The target was a thioredoxin from Aeropyrum, with this sequence: MSLSYVKEGLAVLEDGRLIYITPEEFRQLLQGDAILAVYSKTCPHCHRDWPQLIQASKEVDVPIVMFIWGSLIGERELSAARLEMNKAGVEGTPTLVFYKEGRIVDKLVGATPWSLKVEKAREIYGGEGHHHHHH

The starting binder was a nanobody of 116 residues: QVQLQESGGGLVQAGGSLRLSCAASGNISSIKGMGWYRQAPGKEREFVAGILSGVALYADSVKGRFTISRDNAKNTVYLQMNSLKPEDTAVYYCAAQLAGSTTRYWGQGTQVTVSS

Predicted structure:
């Protein structure tokens, strides 16, 4: 699904599917282990990056908590997202912000390959996971 | 196209426990999240607990006292409510969230009354 057809708001991206959430659910998810993904419908880099995020969502084990920004965004949704963006120093889109136990521990700024998104997530949340043992 | 049926409400003394259940039926294959909201007289409906993307979420006022769980085989979500307080008195509503939609489905609610 192209970002052009995606509804603006707060959502969880799970296995390539969006589940729209309230500001309260948004805040509660970010108190644990989660990735905040800040995307804009008017940002060309966000449109190009969207397939990479979708692919990464099939590989990461923590929630990807979306803020999808556009001209029709509601005030409550914008307020909740802006608070987190300010805490993380988010200045552009797309940006991934990595939360561990509710603390911001890293960011990925700009369009990046899905494999880099997944590698970063595994370093933060998964511990080891390389080759000596698959299971 | 989703129906939600709550059960397990009632009258209980402060410090007591109740277990709420919510069974989902109908077009349930799209349900990605389930949870509980509550509404006391004269107040807005507020979030209590939910399971979304495999993560259990709790309002601050119920953390440590309430536990949410889900039985996927039965399409049923449970809310174990311990150490109940008079301020937990409300109608408790089950809610379901579907993938790709902003539509939420609500049950009819079940009354929980906690006496001092």
């Amino acid at each position: 699904m192209s970002l052009s057809y995606v509804k603006e708001g707060l959502a969880v991206l799970e296995d390539g599917r969006l589940i729209y959430i309230t500001p309260e659910e948004f805040r509660q998810l970010l108190q644990g282990d989660a990735i905040l993904a800040v995307y804009s419908k008017t940002c060309p880099h966000c449109h190009r990056d969207w397939p990479q995020l979708i692919q990464a969502s099939k590989e990461v084990d923590v929630p990807i908590v979306m803020f999808i920004w556009g001209s029709l965004i509601g005030e409550r949704e914008l307020s909740a997202a802006r608070l987190e963006m300010n805490k993380a120093g988010v200045e552009g889109t797309p940006t991934l912000v990595f939360y561990k136990e509710g603390r911001i521990v890293d960011k990925l700024v700009g369009a990046t390959p899905w494999s880099l998104k997944v590698e970063k997530a595994r370093e933060i949340y998964g511990g080891e996971g390389h080759h000596h043992h698959h299971h | 196209q989703v129906q939600l049926q709550e059960s397990g409400g009632g009258l209980v003394q402060a410090g007591g426990s109740l277990r709420l259940s919510c069974a989902a039926s109908g077009n349930i294959s799209s349900i990605k999240g389930m949870g509980w909201y509550r509404q006391a007289p004269g107040k807005e409906r507020e979030f209590v607990a939910g399971i979304l993307s495999g993560v259990a979420l709790y309002a601050d006022s119920v953390k440590g006292r309430f536990t949410i769980s889900r039985d996927n085989a039965k399409n049923t979500v449970y809310l174990q409510m311990n150490s109940l307080k008079p301020e937990d008195t409300a109608v408790y509503y089950c809610a379901a969230q579907l993938a790709g939609s902003t539509t939420r489905y609500w049950g009819q609610g079940t009354q929980v009354t906690v006496s001092s």

Let's look at the site, numbering each chain sequentially rather than by an antibody scheme. On the target, it took in the strand residues V12, E14 and R17 to Y20, the helical residues E24, E25, R27, Q28, L29 and R76, and the loop residues K7, I21, T22 and P63. The nanobody's CDR2 lay across a largely hydrophobic patch, its CDR3 ran beside L18 and Y20, and its framework faced the helix carrying E24 and E25.

Every structure and every change in binding here came from a computational model, and none was observed in an experiment. Each mutant was built on the best design so far, which we'll call the reference, and compared with it.

## Mutant 1: A99D

A99D, in CDR3, was predicted to be neutral. The alanine had only grazed the target's R17 and L18, while the aspartate formed a salt bridge with R17. Why no gain? Perhaps the cost of stripping water from the charges cancelled their attraction. The starting design remained the reference.

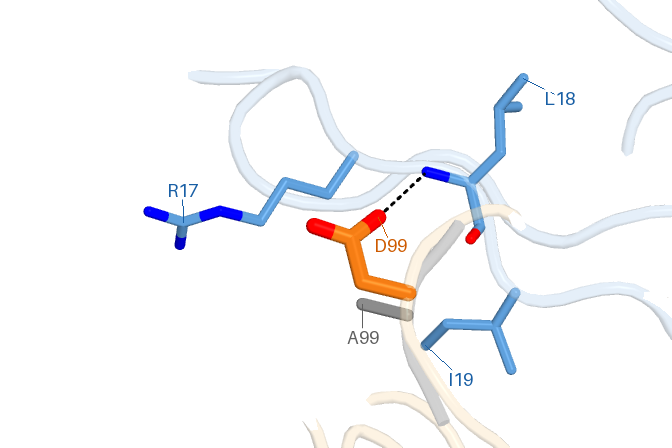
A99D near the target's R17, L18 and I19, with the old side chain in gray, the new one in orange and target residues in blue. Throughout, dashed lines are the polar contacts of just the one model drawn; the description keeps to bonds found in a majority of the models.

## Mutant 2: L57T

In CDR2, L57T was expected to hurt badly. The leucine had rested against Q28 and L29 on the target's helix, and with threonine the model found no reliable binding arrangement. A shorter, more polar side chain probably could not cover that surface.

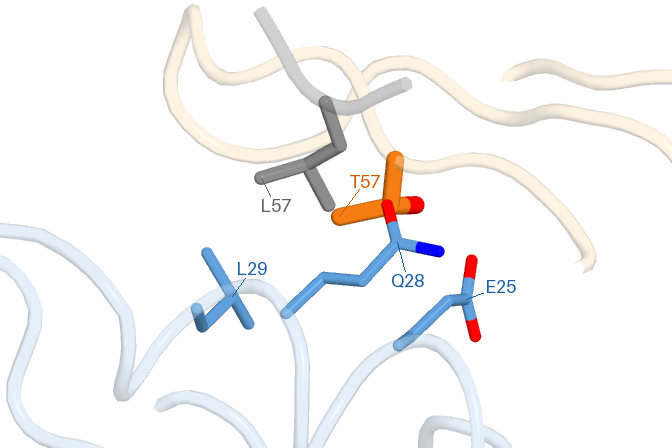
L57T beside the target's E25, Q28 and L29.

## Mutant 3: S53P and L98Y

Together, S53P in CDR2 and L98Y in CDR3 were predicted to be strongly deleterious. S53 had hydrogen-bonded to the target's E14, L98 had made no lasting contact, and the mutant could not be placed with confidence. Proline removes the hydroxyl and constrains the backbone, but the tyrosine may have shared the blame.

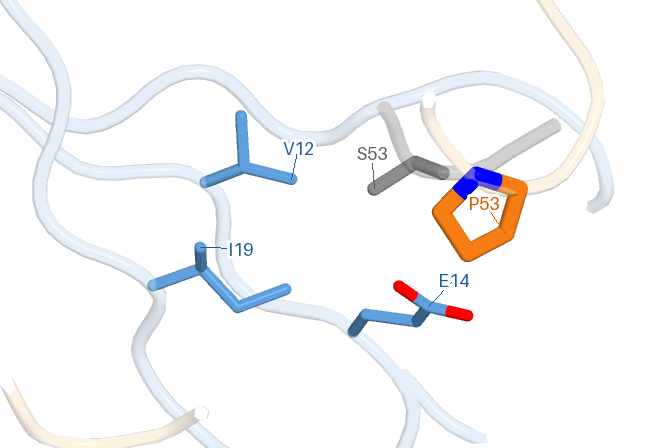
S53P near the target's V12, E14 and I19, with the mutant laid onto the reference's pose.

## Mutant 4: R104Y

The CDR3 substitution R104Y was predicted to be very harmful. The arginine had formed a salt bridge with the target's E25, and without it the docking became uncertain. Tyrosine can donate a hydrogen bond but brings no positive charge, so that charge pair likely mattered.

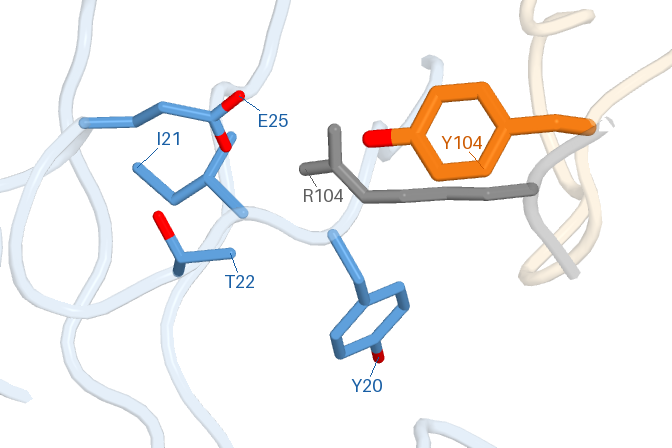
R104Y with the target's Y20, I21, T22 and E25.

## Mutant 5: S53K

S53K was also expected to hurt a great deal. You might have thought lysine would turn the serine's hydrogen bond with the target's E14 into a salt bridge, yet no dependable complex emerged. A long, charged side chain may have fitted poorly at the edge of the hydrophobic patch.

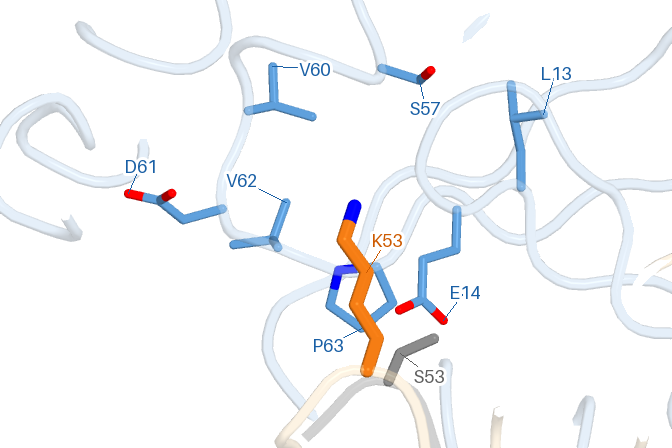
S53K among target residues including L13, E14, D61 and P63.

## Mutant 6: V55Y and S101Y

Next came V55Y in CDR2 with S101Y in CDR3, a pair predicted to be severely deleterious. The valine had sat against the target's L29 and P63, and the serine had only brushed Y20. With the tyrosines, the binding mode was unresolved. Either ring could have crowded the interface, and this mutant could not tell us which.

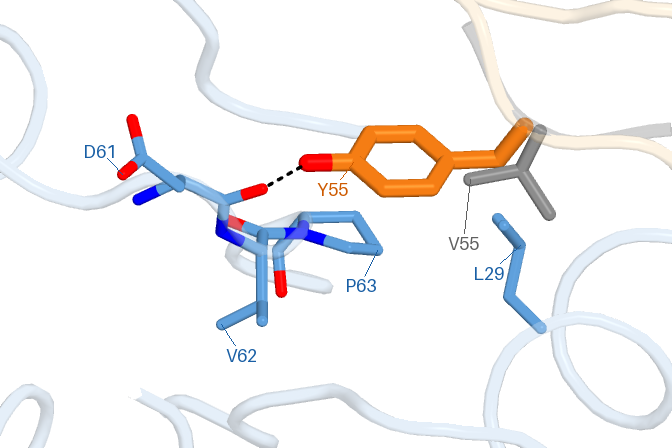
V55Y near the target's L29, D61, V62 and P63.

## Mutant 7: L52G and Y58H

Combining L52G and Y58H in CDR2 was predicted to be highly harmful. L52 had leaned on the target's V12 and I19, whereas Y58 had scarcely reached Q28. The model could not settle on a complex. Glycine would remove hydrophobic contact and loosen the loop, a plausible cause, though it was never tested alone.

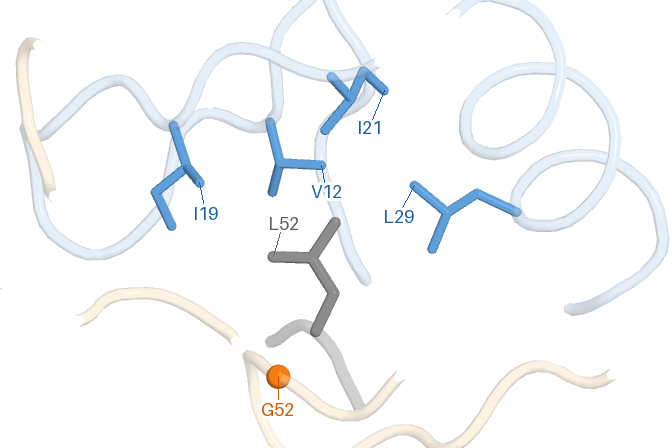
L52G with the target's V12, I19, I21 and L29, the mutant overlaid on the reference's pose.

## Mutant 8: T102D

Back in CDR3, T102D was expected to hurt considerably. Threonine had nestled against the target's K7 and Y20, and the aspartate left the placement in doubt despite that nearby lysine. A short, charged group may have been a poor partner for the tyrosine ring.

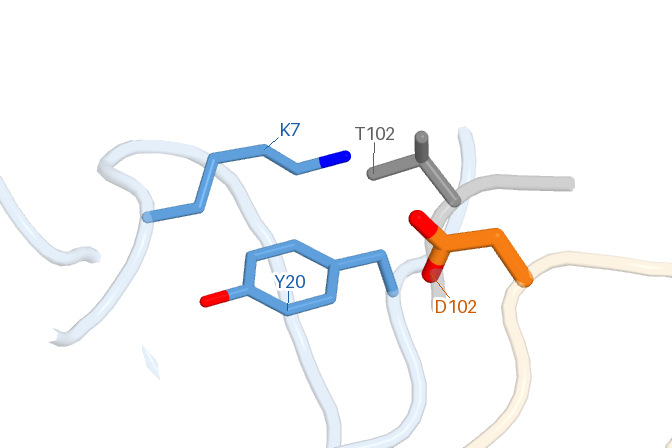
T102D beside the target's K7 and Y20.

## Mutant 9: L98F

L98F was predicted to be harmful, though less so than the preceding mutants. The leucine had no steady partner on the target, so lost contacts did not explain why the complex became uncertain. The ring might have altered the shape of CDR3.

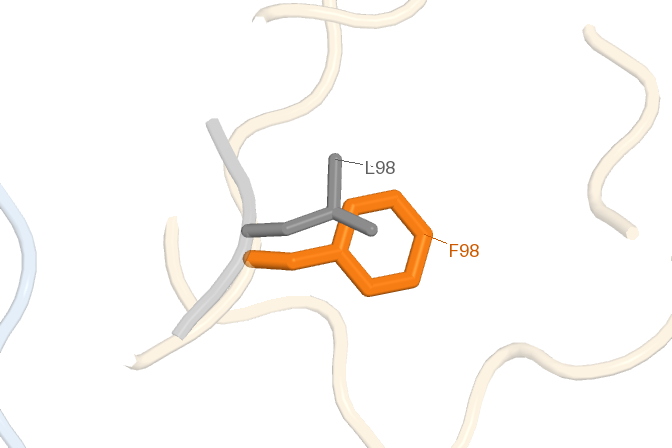
L98F, with no target residue close enough to be drawn.

## Mutant 10: Y58F and A99G

Y58F in CDR2 and A99G in CDR3 were jointly predicted to be very deleterious. Both original side chains had been marginal, Y58 near the target's Q28 and A99 near R17 and L18, yet no trustworthy arrangement was found. The contacts offered little explanation, although glycine could have made CDR3 more flexible.

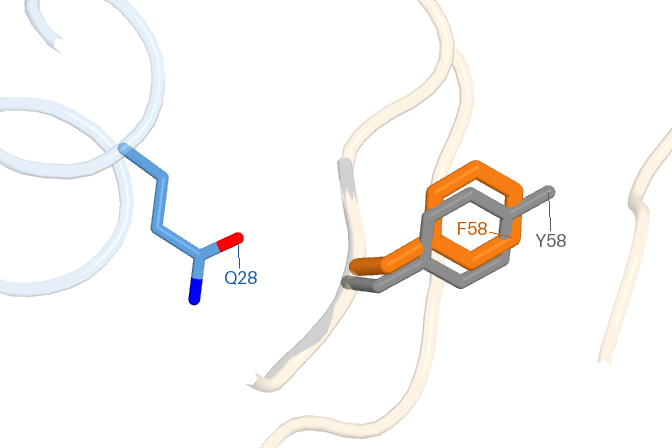
Y58F next to the target's Q28.

## Mutant 11: V55I

V55I, in CDR2, was predicted to be beneficial. Valine had contacted the target's L29 and P63, while isoleucine made steady contact only with P63, so the contacts alone did not account for the gain. The extra carbon may have filled the space better while preserving the branched shape. This mutant became the reference.

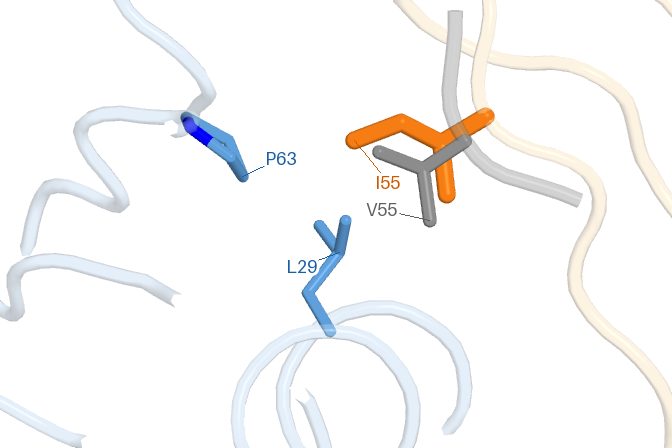
V55I with the target's L29 and P63.

## Mutant 12: T102I

On that background, T102I was expected to hurt. Threonine here lay against the target's Y20, and isoleucine touched both Y20 and K7. Meanwhile, the binder's Q97 traded its hydrogen bond with the target's E25 for one with the backbone of Y20. That rearrangement, or the missing hydroxyl, may have outweighed the added packing, and threonine stayed.

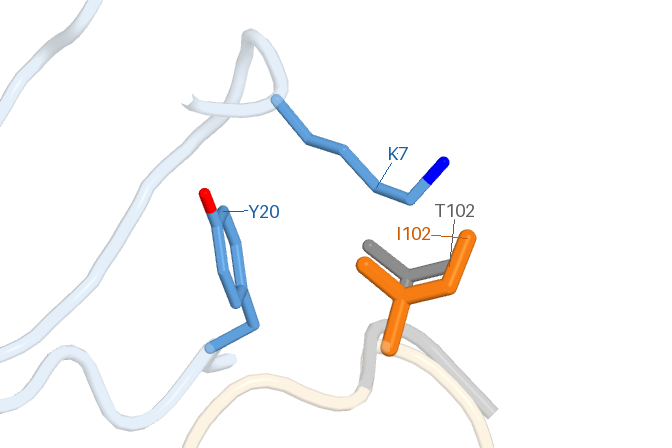
T102I beside the target's K7 and Y20.

## Mutant 13: S53V

S53V was predicted to be helpful. The serine's hydrogen bond with the target's E14 gave way to valine packing against V12 and E14. Nearby, the binder's I55 picked up contact with the target's L29, while L52 lost its hold on V12. Compact hydrophobic contact apparently served this position better than the hydrogen bond had. The new reference carried V55I and S53V.

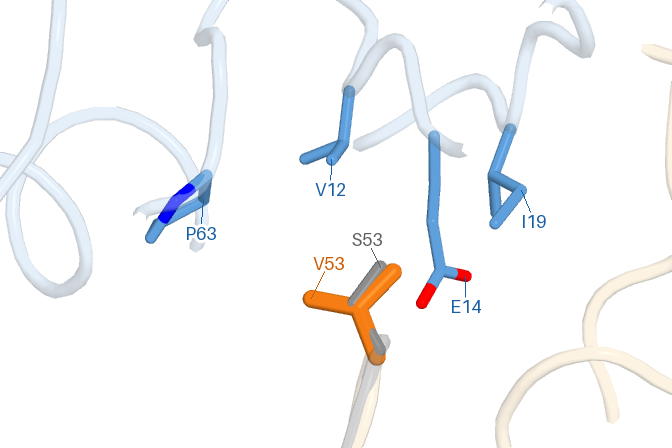
S53V with the target's V12, E14, I19 and P63.

## Mutant 14: G100V

G100V, in CDR3, was predicted to be strongly deleterious. The glycine had made a backbone-to-backbone hydrogen bond with the target's L18, and the valine mutant had no convincing docked position. Glycine permits close approach and unusual backbone angles, and a branched side chain probably interfered with one or the other.

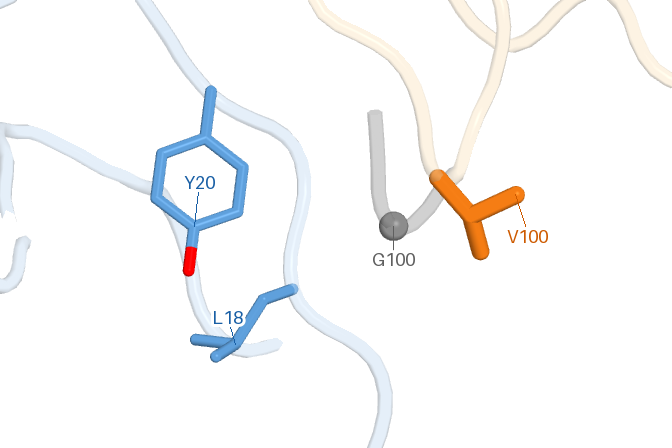
G100V near the target's L18 and Y20.

## Mutant 15: A59T and T102L

With A59T in CDR2 and T102L in CDR3, the change was expected to hurt severely. A59 had just skimmed the target's E24 and Q28, and T102 had pressed against K7 and Y20. The resulting complex was too uncertain to read. Leucine echoed the earlier isoleucine at 102, but crowding at 59 could also have contributed.

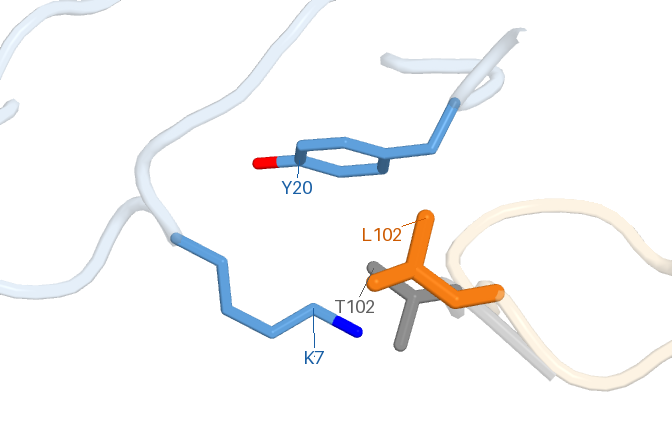
T102L beside the target's K7 and Y20.

## Mutant 16: L52I and T102K

The pairing of L52I in CDR2 with T102K in CDR3 was predicted to be beneficial. By now, L52 was only loosely touching the target's V12, I19, I21 and L29, whereas isoleucine settled against I21 and E25. At 102, threonine had contacted K7 and Y20. Lysine kept Y20, hydrogen-bonded to the backbone of the target's E8 and formed a salt bridge with its E77. Snugger packing, the new polar contacts or both could have been responsible. Both substitutions entered the reference.

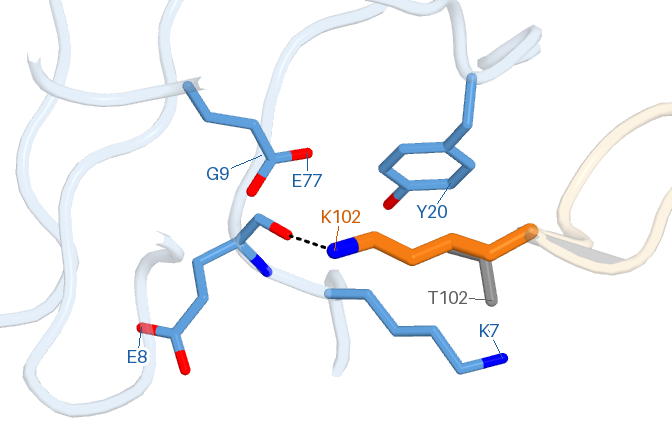
T102K among the target's K7, E8, G9, Y20 and E77.

## Mutant 17: Q97A and K102T

Q97A, together with the reversion K102T, both in CDR3, was expected to help. Q97 had hydrogen-bonded to the target's E25, and alanine only lightly touched I19 and Y20. Threonine gave up the lysine's links to E8 and E77 and again lay against K7 and Y20.

Elsewhere, the binder's Y37 gained a hydrogen bond to the target's T22, and R104 gained one to the backbone of Y20, while the binder's D60 lost its bond to Q28. Trimming the glutamine may have let its neighbours sit closer, although the substitutions were not separated. This became the reference, so the lysine had evidently not been essential.

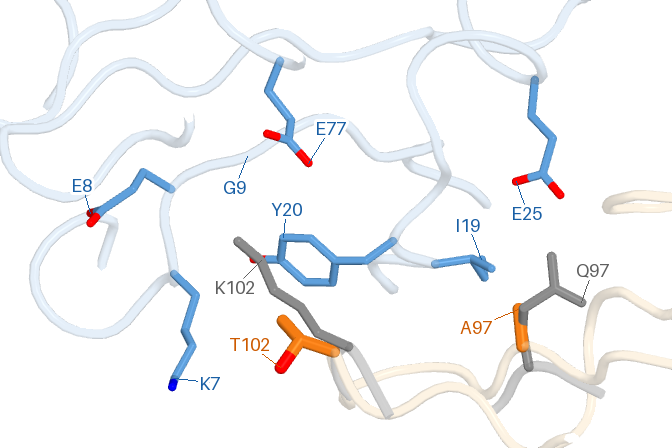
K102T and Q97A with target residues including K7, I19, Y20, E25 and E77.

## Mutant 18: V53R

V53R was predicted to be very harmful. Valine had fitted against the target's V12, E14 and I19. Arginine contacted V12, E14 and P63, but formed no salt bridge with E14, and the binder's I52 shifted from the target's I21 to V12. As with lysine, a long, charged side chain seemed ill suited here, and valine stayed.

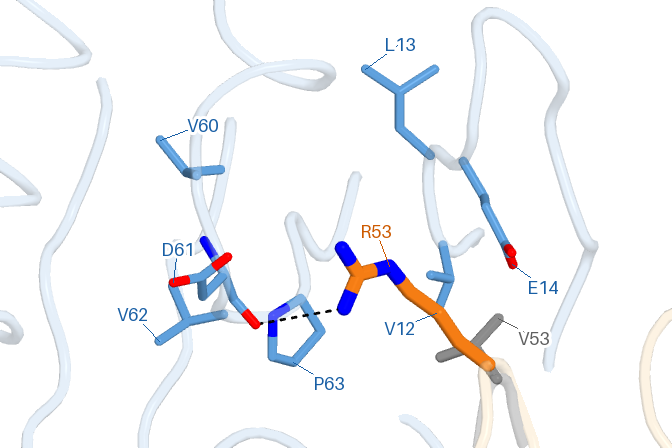
V53R among target residues including V12, E14, D61 and P63.

## The resulting design

The best design was therefore mutant 17, which differed from the start by L52I, S53V, V55I and Q97A. Its sequence was: QVQLQESGGGLVQAGGSLRLSCAASGNISSIKGMGWYRQAPGKEREFVAGIIVGIALYADSVKGRFTISRDNAKNTVYLQMNSLKPEDTAVYYCAAALAGSTTRYWGQGTQVTVSS

It was predicted to bind far better than the starting nanobody, and its interface was modelled with confidence.

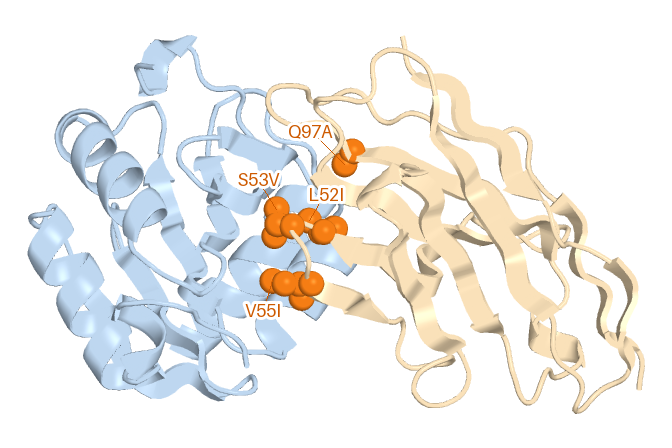
The whole final complex, with the target in pale blue, the binder in pale orange and the side chains that differ from the start as orange spheres.

So what did this target want from a binder? In CDR2, the predictions favored branched hydrophobic side chains: isoleucine at 52 against the target's I21 and E25, valine at 53 against V12, E14 and I19, isoleucine at 55 against L29 and P63, and leucine at 57 along the helix.

In CDR3, they favored glycine at 100 for the backbone bond to the target's L18, and arginine at 104 for E25 and the backbone of Y20. Threonine at 102 suited K7 and Y20, with lysine a possible alternative. Alanine at 97 was favored too, though only tested alongside another substitution.

The framework supplied further modelled contacts that were never varied. Its Y37 hydrogen-bonded to the target's T22 and E25, F47 lay against E24 and E25, and K63 bonded to Q28, while E44 and D60 formed salt bridges with R76 and R27, respectively.

The predictions argued against long, positive side chains at 53, threonine at 57, phenylalanine at 98, valine at 100, aspartate or isoleucine at 102, and replacing R104 with tyrosine. A nearby opposite charge on the target was not enough to make a charged substitution helpful. What they favored most consistently was a close hydrophobic fit in CDR2, with the CDR3 anchors at 100 and 104 left intact.